# Fitting a minibinder to a charged surface of DsbA

How does a small protein grip a surface where charged and greasy groups sit side by side? This site on the DsbA oxidoreductase is mostly helical and rich in carboxylates, with leucine, isoleucine and methionine scattered among them. A binder has to cover nonpolar carbon while compensating any charges it takes away from water.

Target sequence: MIDGSLPRLEFWCDLQCPDCRTALDDVRALRAQYGDALPVELRHFPLEKHKHAYAAAEAAEEAFAQGLGWPFVEALLARTEELGAGGQKVLLDVAREVGVDVEEVDTALIDGRHMLTVDSDQAEGKAIGVKGTPTYVIGGQRLDGGQSQEGLRERIVAVIEAAKTS

Starting minibinder, 89 residues: QKLIFPEFVLDHPDLTPTDKASLRQFIDENLPVLERADANPEDVPKADLRRVARVFSDKAEELSEKDGLSDKFVFKVEAQARYLNRLAR

Computed backbone of the complex, before any changes:
């Protein structure tokens, strides 16, 4: 934790997970409350039961490389049921919708250029005890979202405010 | 432009030696068309691009039924098929 700045909020996410869609509303509210002072990082944790989550993570990394990562993630998480049913076509449709270079996403899905990042996130998540998504990590604390997110934003705010007064 | 798997994809630790060998052989069997399509797709007849795209689609379906093979590799073969079909349009 850097002195004089807020702790980084890690949003551990499976992009095919509908609970991560709901969690994004809390992430959005936290960013509105704290502005640029709150760094927010997407961390990939694709679950094996979600067939297209790994490819979705790869596509999201390509969108981040193009400076459109959060618009892509927000649009994709709004369509998790479509992703489950429609597969990689949905990733390309979302890329087109938000202005990400579709041919570059398509190429990235073939050549695996982002696999190391996704694999490293997944391994790190397992090492720190992430077992499902969404999971938040902030100020050294892991906060599991799961199906019940009641009070989760308040818990995150409490960690942030405690860090400011330490 | 890559329709051909880079070595780090084929050497991925989640692939068994048998699956690595099978994928490498499959890519090698199709290499002339893949190299041509990567370098100058306009020189490849559209019908040939569609035929090879179907070969890749059929392979992805075959792989999807294989125990122990991670979906992430199956879907890369599907992505190759999709790209070939786009070139054929």
């Amino acid at each position: 934790m850097i002195d004089g700045s807020l702790p980084r909020l890690e949003f551990w996410c499976d992009l095919q997970c509908p609970d991560c869609r709901t969690a994004l509303d809390d992430v959005r509210a936290l960013r509105a409350q704290y502005g640029d002072a709150l760094p927010v990082e997407l961390r990939h944790f694709p679950l094996e039961k979600h067939k297209h989550a790994y490819a979705a993570a790869e596509a999201a990394e390509e969108a981040f490389a193009q400076g459109l990562g959060w618009p892509f993630v927000e649009a994709l998480l709004a369509r998790t049921e479509e992703l489950g049913a429609g597969g990689q076509k949905v990733l390309l449709d979302v890329a087109r919708e938000v202005g990400v270079d579709v041919e570059e996403v398509d190429t990235a899905l073939i050549d695996g250029r982002h696999m190391l990042t996704v694999d490293s996130d997944q391994a790190e998540g397992k090492a720190i005890g992430v077992k499902g998504t969404p999971t938040y990590v902030i100020g050294g604390q892991r906060l599991d979202g799961g199906q019940s997110q009641e009070g989760l934003r308040e818990r995150i705010v409490a960690v942030i405010e405690a860090a400011k007064t330490s | 432009q890559k329709l051909i798997f880079p070595e780090f994809v084929l050497d991925h630790p989640d692939l068994t030696p048998t699956d690595k060998a099978s994928l490498r052989q499959f890519i090698d069997e199709n290499l002339p068309v893949l190299e041509r399509a990567d370098a100058n797709p306009e020189d490849v007849p559209k019908a040939d691009l569609r035929r090879v795209a179907r070969v890749f689609s059929d392979k992805a379906e075959e792989l999807s039924e294989k125990d122990g093979l991670s979906d992430k590799f199956v879907f890369k073969v599907e992505a190759q098929a999709r790209y070939l079909n786009r070139l054929a349009r």

All structures and binding outcomes here are computational predictions, not experimental measurements. Each variant carries one mutation in the binder and is compared with the baseline, the best design up to that point.

## 1. Tyr83Ile

Problem: What does Tyr83Ile do in the binder's helix 4?

Solution: The calculation strongly disfavors it. Tyr83 hydrogen-bonds to the target's Glu103 and rests against Glu103, Asp106 and Ile110. With isoleucine, no reliable pose emerges. A short hydrocarbon side chain probably has neither the reach nor the polarity for this acidic patch.

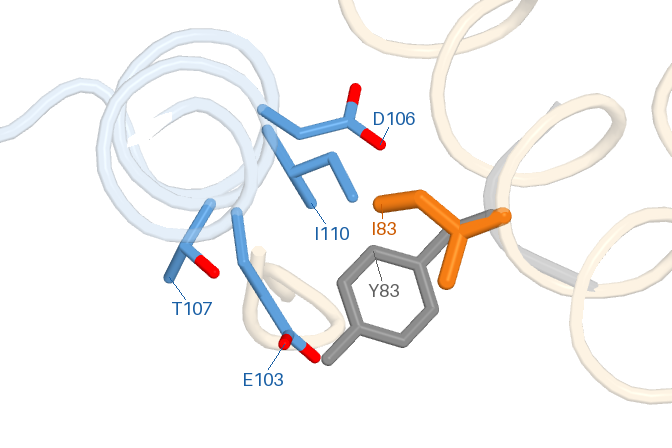
Tyr83Ile overlaid on the baseline pose near target Glu103, Asp106 and Ile110, with the old side chain gray, the new one orange and target residues blue. The close-ups each come from a single predicted structure, whose polar contacts are dashed; the text goes by what most predictions agree on, which may be fewer bonds.

## 2. Lys76Glu

Problem: How does Lys76Glu, a charge reversal in helix 4, fare?

Solution: It ranks far lower. Lys76 forms a salt bridge with the target's Glu58, hydrogen-bonds to the Leu109 backbone and lies against Met115. The variant cannot be placed with confidence. Glutamate presumably brings negative charge to a spot that calls for a positive hydrogen-bond donor.

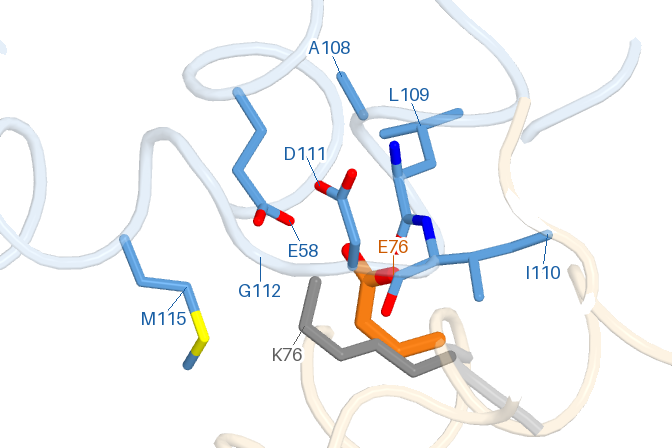
Lys76Glu overlaid on the baseline pose, with target Glu58, Leu109 and Met115.

## 3. Phe75Lys

Problem: Can Phe75Lys trade a ring in helix 4 for a charge?

Solution: The variant ranks lower. Phe75 sits against the target's Lys51 and His52, whereas lysine puts its charge near Lys51, a likely source of repulsion. Binder Lys76 gains contact with target Leu109, but other contacts go, including the Tyr83 hydrogen bond to target Glu103.

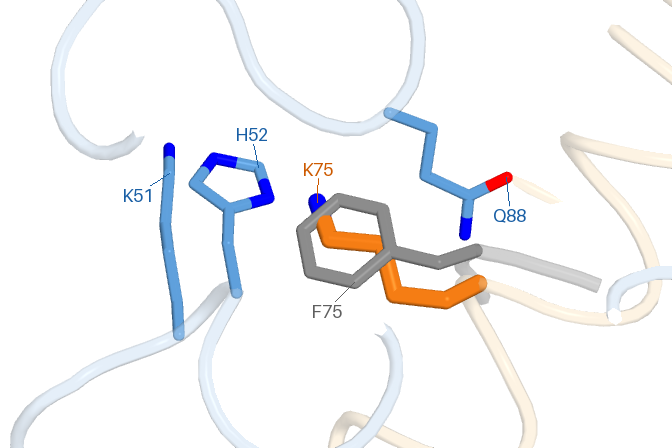
Phe75Lys beside target Lys51, His52 and Gln88.

## 4. Lys2Arg

Problem: What follows from Lys2Arg in the binder's N-terminal loop?

Solution: The ranking is essentially unchanged. Lys2 only grazes the target's Thr107, Ile110 and Asp111. Arginine settles against Thr107, while binder Phe73 loses target Met115. This peripheral position seems to accept either cation, and the baseline keeps lysine.

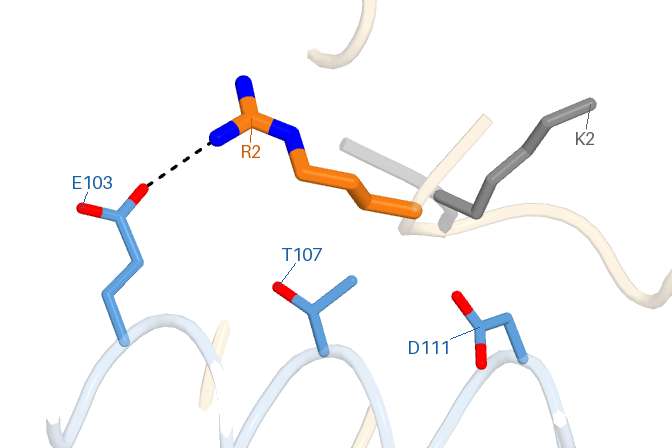
Lys2Arg near target Glu103, Thr107 and Asp111.

## 5. Lys76Leu

Problem: How does the uncharged replacement Lys76Leu compare?

Solution: It is heavily disfavored, and its pose is uncertain. Leucine could in principle cover the target's Met115, but it cannot reproduce lysine's bonds to Glu58 and the Leu109 backbone. Simply avoiding a negative charge here appears insufficient.

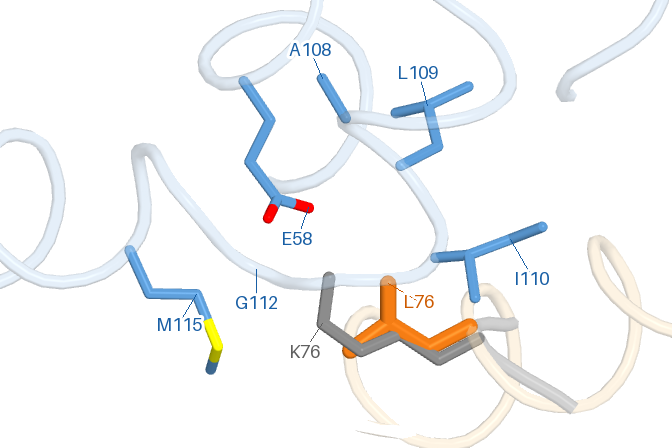
Lys76Leu overlaid on the baseline pose, near target Glu58, Leu109 and Met115.

## 6. Phe8Met

Problem: What is the effect of Phe8Met in helix 1?

Solution: The calculation disfavors it. Phe8 lies on the target's Gly112, where the absence of a side chain lets a flat ring approach the backbone. Flexible methionine only brushes Asp111 and Gly112, suggesting a poorer fit. Binder Phe73 also leaves target Met115.

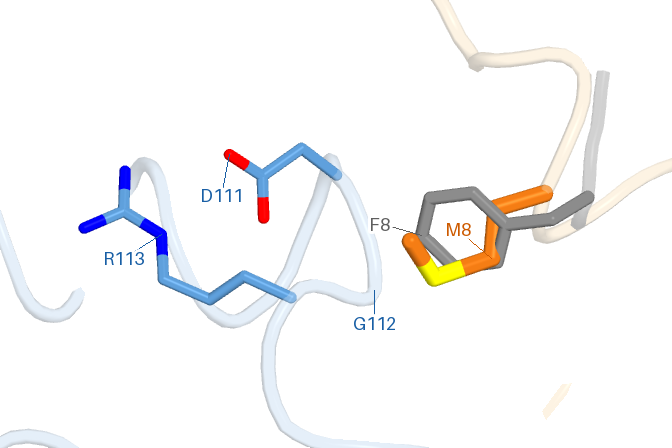
Phe8Met beside target Asp111, Gly112 and Arg113.

## 7. Phe8Lys

Problem: And Phe8Lys, which places a charge there?

Solution: This ranks lower too. Lysine skims the target's Asp111, Gly112 and Arg113 without forming a salt bridge, and binder Tyr83 loses its hydrogen bond to target Glu103. The methionine and lysine results both point to the value of a ring over Gly112.

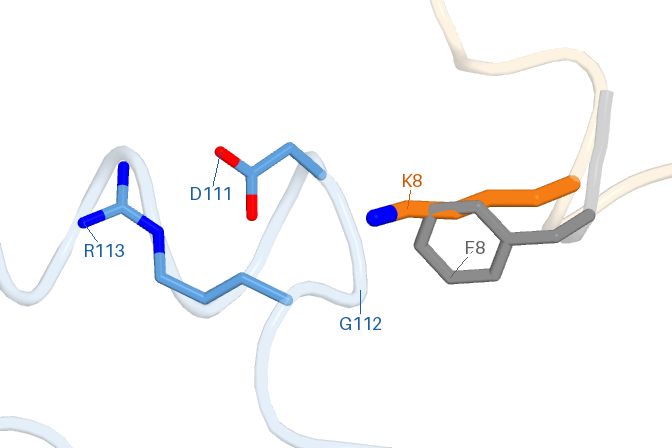
Phe8Lys with target Asp111, Gly112 and Arg113.

## 8. Lys76Ile

Problem: Does a different nonpolar shape, Lys76Ile, change the picture?

Solution: It falls far below the baseline, with no dependable pose. Like glutamate and leucine, isoleucine lacks the ammonium group that links the target's Glu58 and Leu109 backbone. That shared loss is the simplest explanation for all three results.

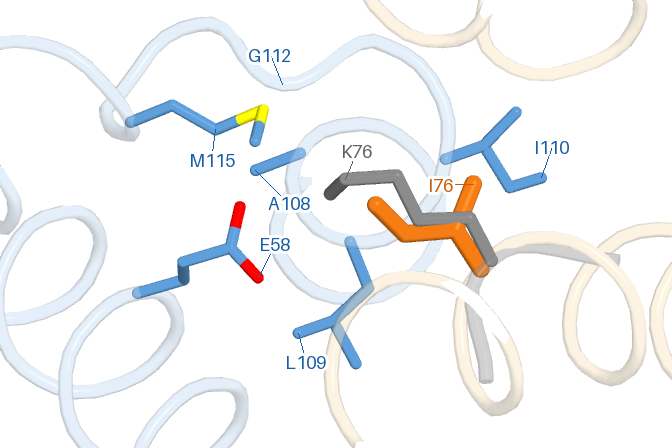
Lys76Ile overlaid on the baseline pose, among target Glu58, Leu109 and Met115.

## 9. Phe75Tyr

Problem: What happens when Phe75Tyr adds a hydroxyl?

Solution: The variant is disfavored. The ring moves from the target's Lys51 and His52 to Tyr54, Ala55 and Gln88. Tyrosine hydrogen-bonds to Glu58 and the Ala55 backbone, and its own backbone bonds to Gln88. These attractive-looking contacts do not explain the lower rank.

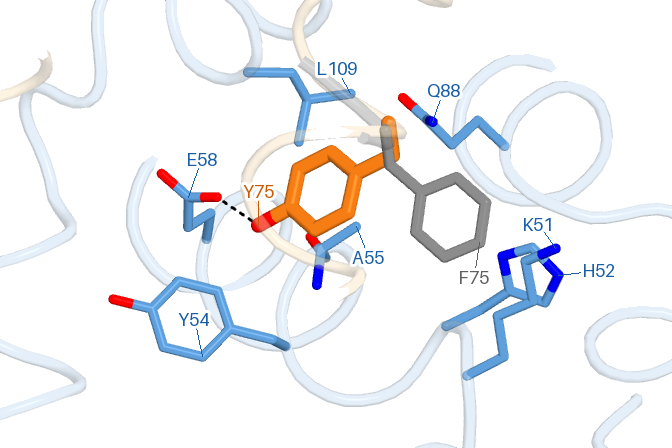
Phe75Tyr among target Lys51, His52, Tyr54, Ala55, Glu58 and Gln88.

## 10. Arg82Gln

Problem: How does Arg82Gln, which removes a charge from helix 4, rank?

Solution: It ranks higher and becomes the baseline. Arg82 hydrogen-bonds to the target's Gln88, touches Gln88 and Leu92, and forms a salt bridge with Asp106. Glutamine keeps only the packing against Gln88, while binder Phe5 gains contact with target Ile110. The smaller side chain may let the binder seat better, although the contacts alone leave the cause unclear.

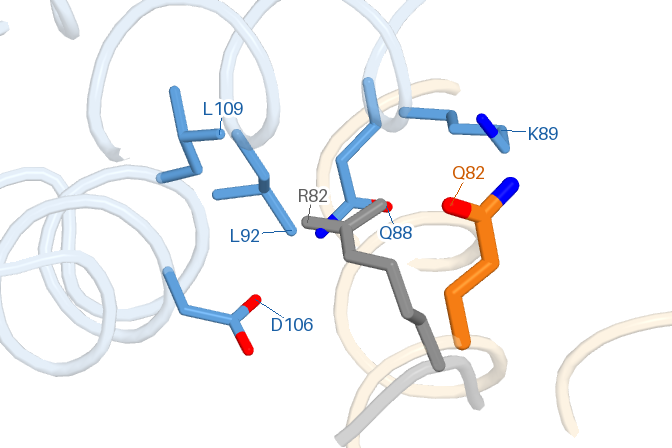
Arg82Gln with target Gln88, Leu92 and Asp106.

## 11. Ala79Met

Problem: With Gln82 in place, what does Ala79Met do in helix 4?

Solution: The calculation disfavors it by a wide margin. Ala79 lightly touches the target's Gln88, Leu109 and Ile110. Methionine packs against Gln88, and binder Lys76 gains packing with target Leu109, but Phe5 loses target Ile110 and Tyr83 loses target Glu103. The added bulk plausibly pushes neighboring parts of the interface apart.

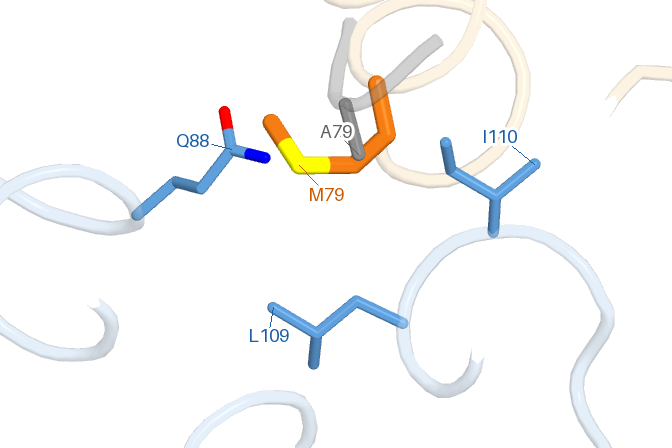
Ala79Met facing target Gln88, Leu109 and Ile110.

## 12. His12Trp

Problem: How does His12Trp fare in the loop after helix 1?

Solution: It ranks much lower. His12 hydrogen-bonds to the target's Asp119, and the tryptophan variant yields no trustworthy pose. Tryptophan can also donate a hydrogen bond, so its greater size or different geometry may be the obstacle.

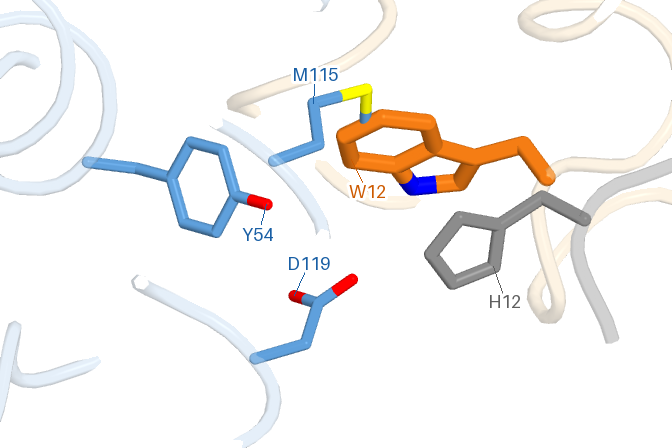
His12Trp overlaid on the baseline pose, near target Tyr54, Met115 and Asp119.

## 13. Arg86Tyr

Problem: What comes of Arg86Tyr near the end of helix 4?

Solution: The calculation prefers the baseline. Arg86 forms a salt bridge with the target's Asp106, while tyrosine finds no lasting partner. Losing that charge pairing is the likely cost.

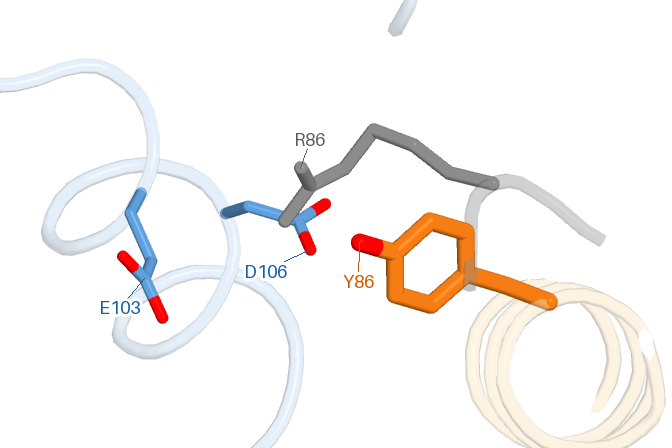
Arg86Tyr near target Glu103 and Asp106.

## 14. Phe75Tyr with Gln82

Problem: How does Phe75Tyr behave on the Gln82 baseline?

Solution: It again ranks lower. Here Phe75 nestles against the target's Ala55, Gln88 and Leu109, and tyrosine shifts to Lys51 and His52. Binder Lys2 gains a salt bridge with target Glu103, while Phe5 loses target Ile110. Tyrosine is disfavored in both placements, hinting that this position suits a wholly nonpolar ring.

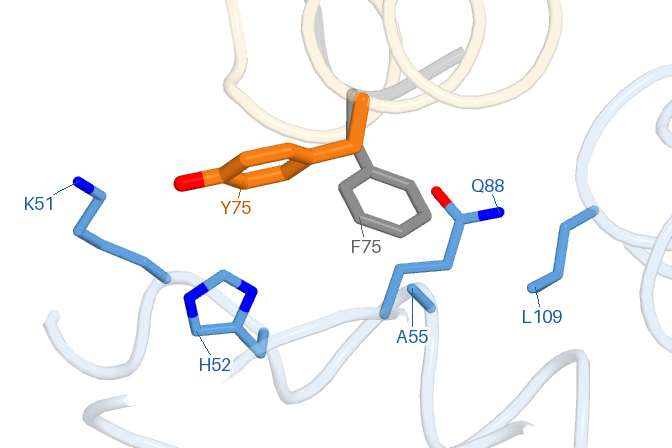
Phe75Tyr with target Lys51, His52, Ala55, Gln88 and Leu109.

## 15. Arg86Gln

Problem: What does the neutral amide of Arg86Gln offer?

Solution: This variant is disfavored. Glutamine gives up the salt bridge to the target's Asp106 and makes no persistent contact. Binder Lys2 picks up Asp106, among other shifts, but Tyr83 loses target Glu103. Together with the tyrosine result, this argues for a positive charge at position 86.

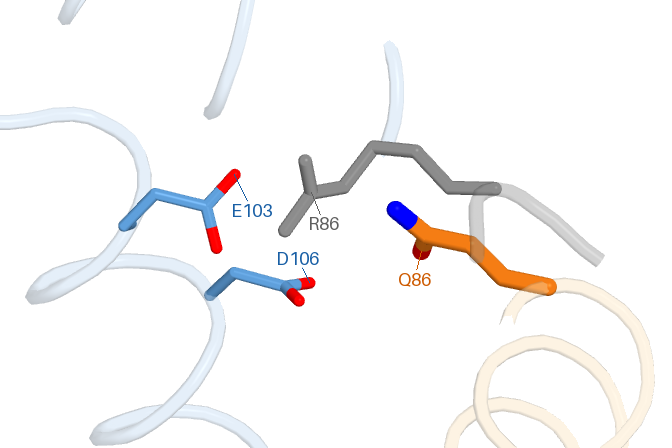
Arg86Gln beside target Glu103 and Asp106.

## 16. Tyr83Arg

Problem: How does Tyr83Arg compare with the baseline?

Solution: It is strongly favored and is carried forward alongside Gln82. Tyrosine hydrogen-bonds to the target's Glu103 and touches Glu103, Asp106, Thr107 and Ile110. Arginine forms salt bridges with Glu103 and Asp106 while still packing against Asp106 and Ile110. Binder Ile4 also replaces Phe5 against Ile110. A long side chain with a donor at its tip seems to fit here, which would explain isoleucine's low rank, and a positive charge suits the carboxylates better still.

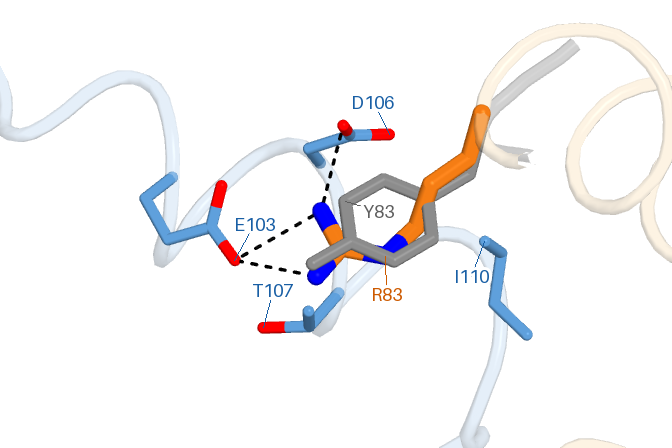
Tyr83Arg with target Glu103, Asp106, Thr107 and Ile110.

## 17. Leu3Ala

Problem: On the Gln82 and Arg83 baseline, what does Leu3Ala do in the N-terminal loop?

Solution: It ranks far lower. Leu3 only grazes the target's Ile110 and Asp111, and alanine still brushes Ile110. Binder Arg83 loses its packing against target Asp106. Such modest changes do not account for so large a drop, though leucine might help shape the binder itself.

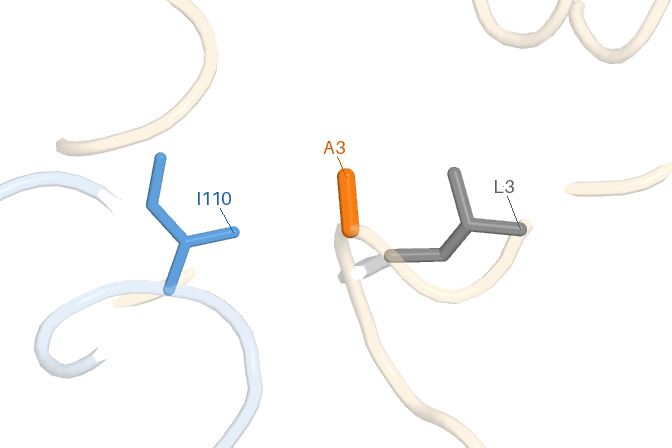
Leu3Ala near target Ile110.

## 18. Gln80Gly

Problem: What is the result of Gln80Gly in helix 4?

Solution: The calculation strongly disfavors it. Gln80 rests on the target's Ile110, whereas glycine makes no stable contact and the binder adopts a different pose. Both the lost packing and glycine's tendency to loosen helices could contribute.

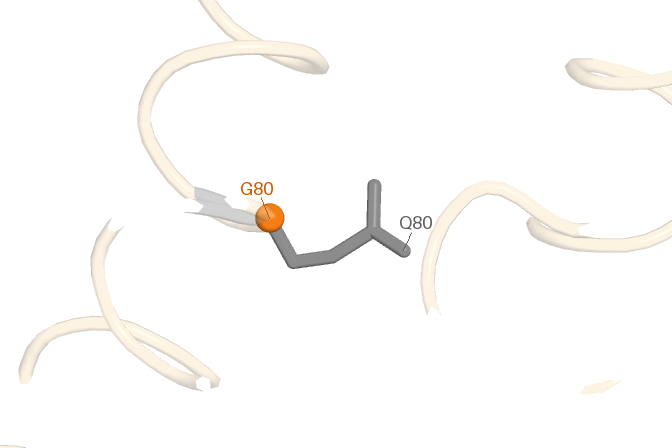
Gln80Gly with the old binder overlaid on the new pose, where no target residue is close enough to be drawn.

## What this target wants

The best design combines Arg82Gln and Tyr83Arg. It ranks far above the start, and its interface is predicted with confidence.

Final sequence: QKLIFPEFVLDHPDLTPTDKASLRQFIDENLPVLERADANPEDVPKADLRRVARVFSDKAEELSEKDGLSDKFVFKVEAQAQRLNRLAR

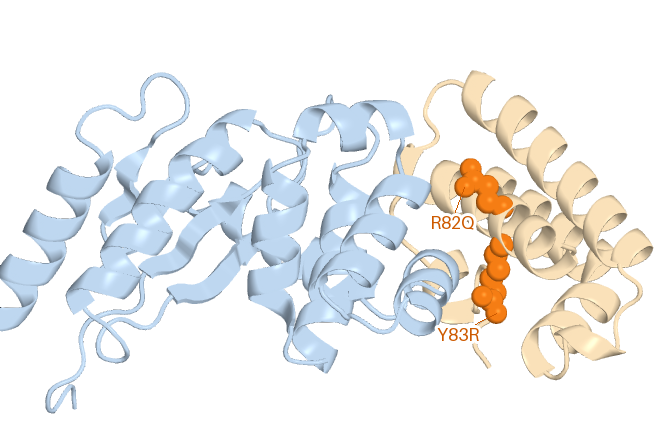
The final complex, with the target pale blue, the binder pale orange and the side chains that differ from the start as orange spheres.

The predictions favor a helix 4 that presents positive charges to the target's carboxylates. Lys76 pairs with target Glu58, Arg83 with Glu103 and Asp106, and Arg86 with Asp106. Binder Lys72, never varied, pairs with target Asp119, which also takes a hydrogen bond from His12. The placement of charge matters, since glutamine outranks arginine at position 82.

Around these charges, the predictions favor close packing: phenylalanine at binder position 8 over target Gly112, phenylalanine at 75 against target His52, Ala55, Gln88 and Leu109, a small residue at 79, and glutamine at 80 against target Ile110. Leu3 is worth keeping despite its faint contact, while position 2 tolerates lysine or arginine.

The calculations advise against removing the charge at binder positions 76 or 86, putting a short nonpolar residue at 83, adding bulk at 12 or 79, replacing the ring at 8, adding a charge or hydroxyl at 75, and trimming away the side chains at 3 or 80.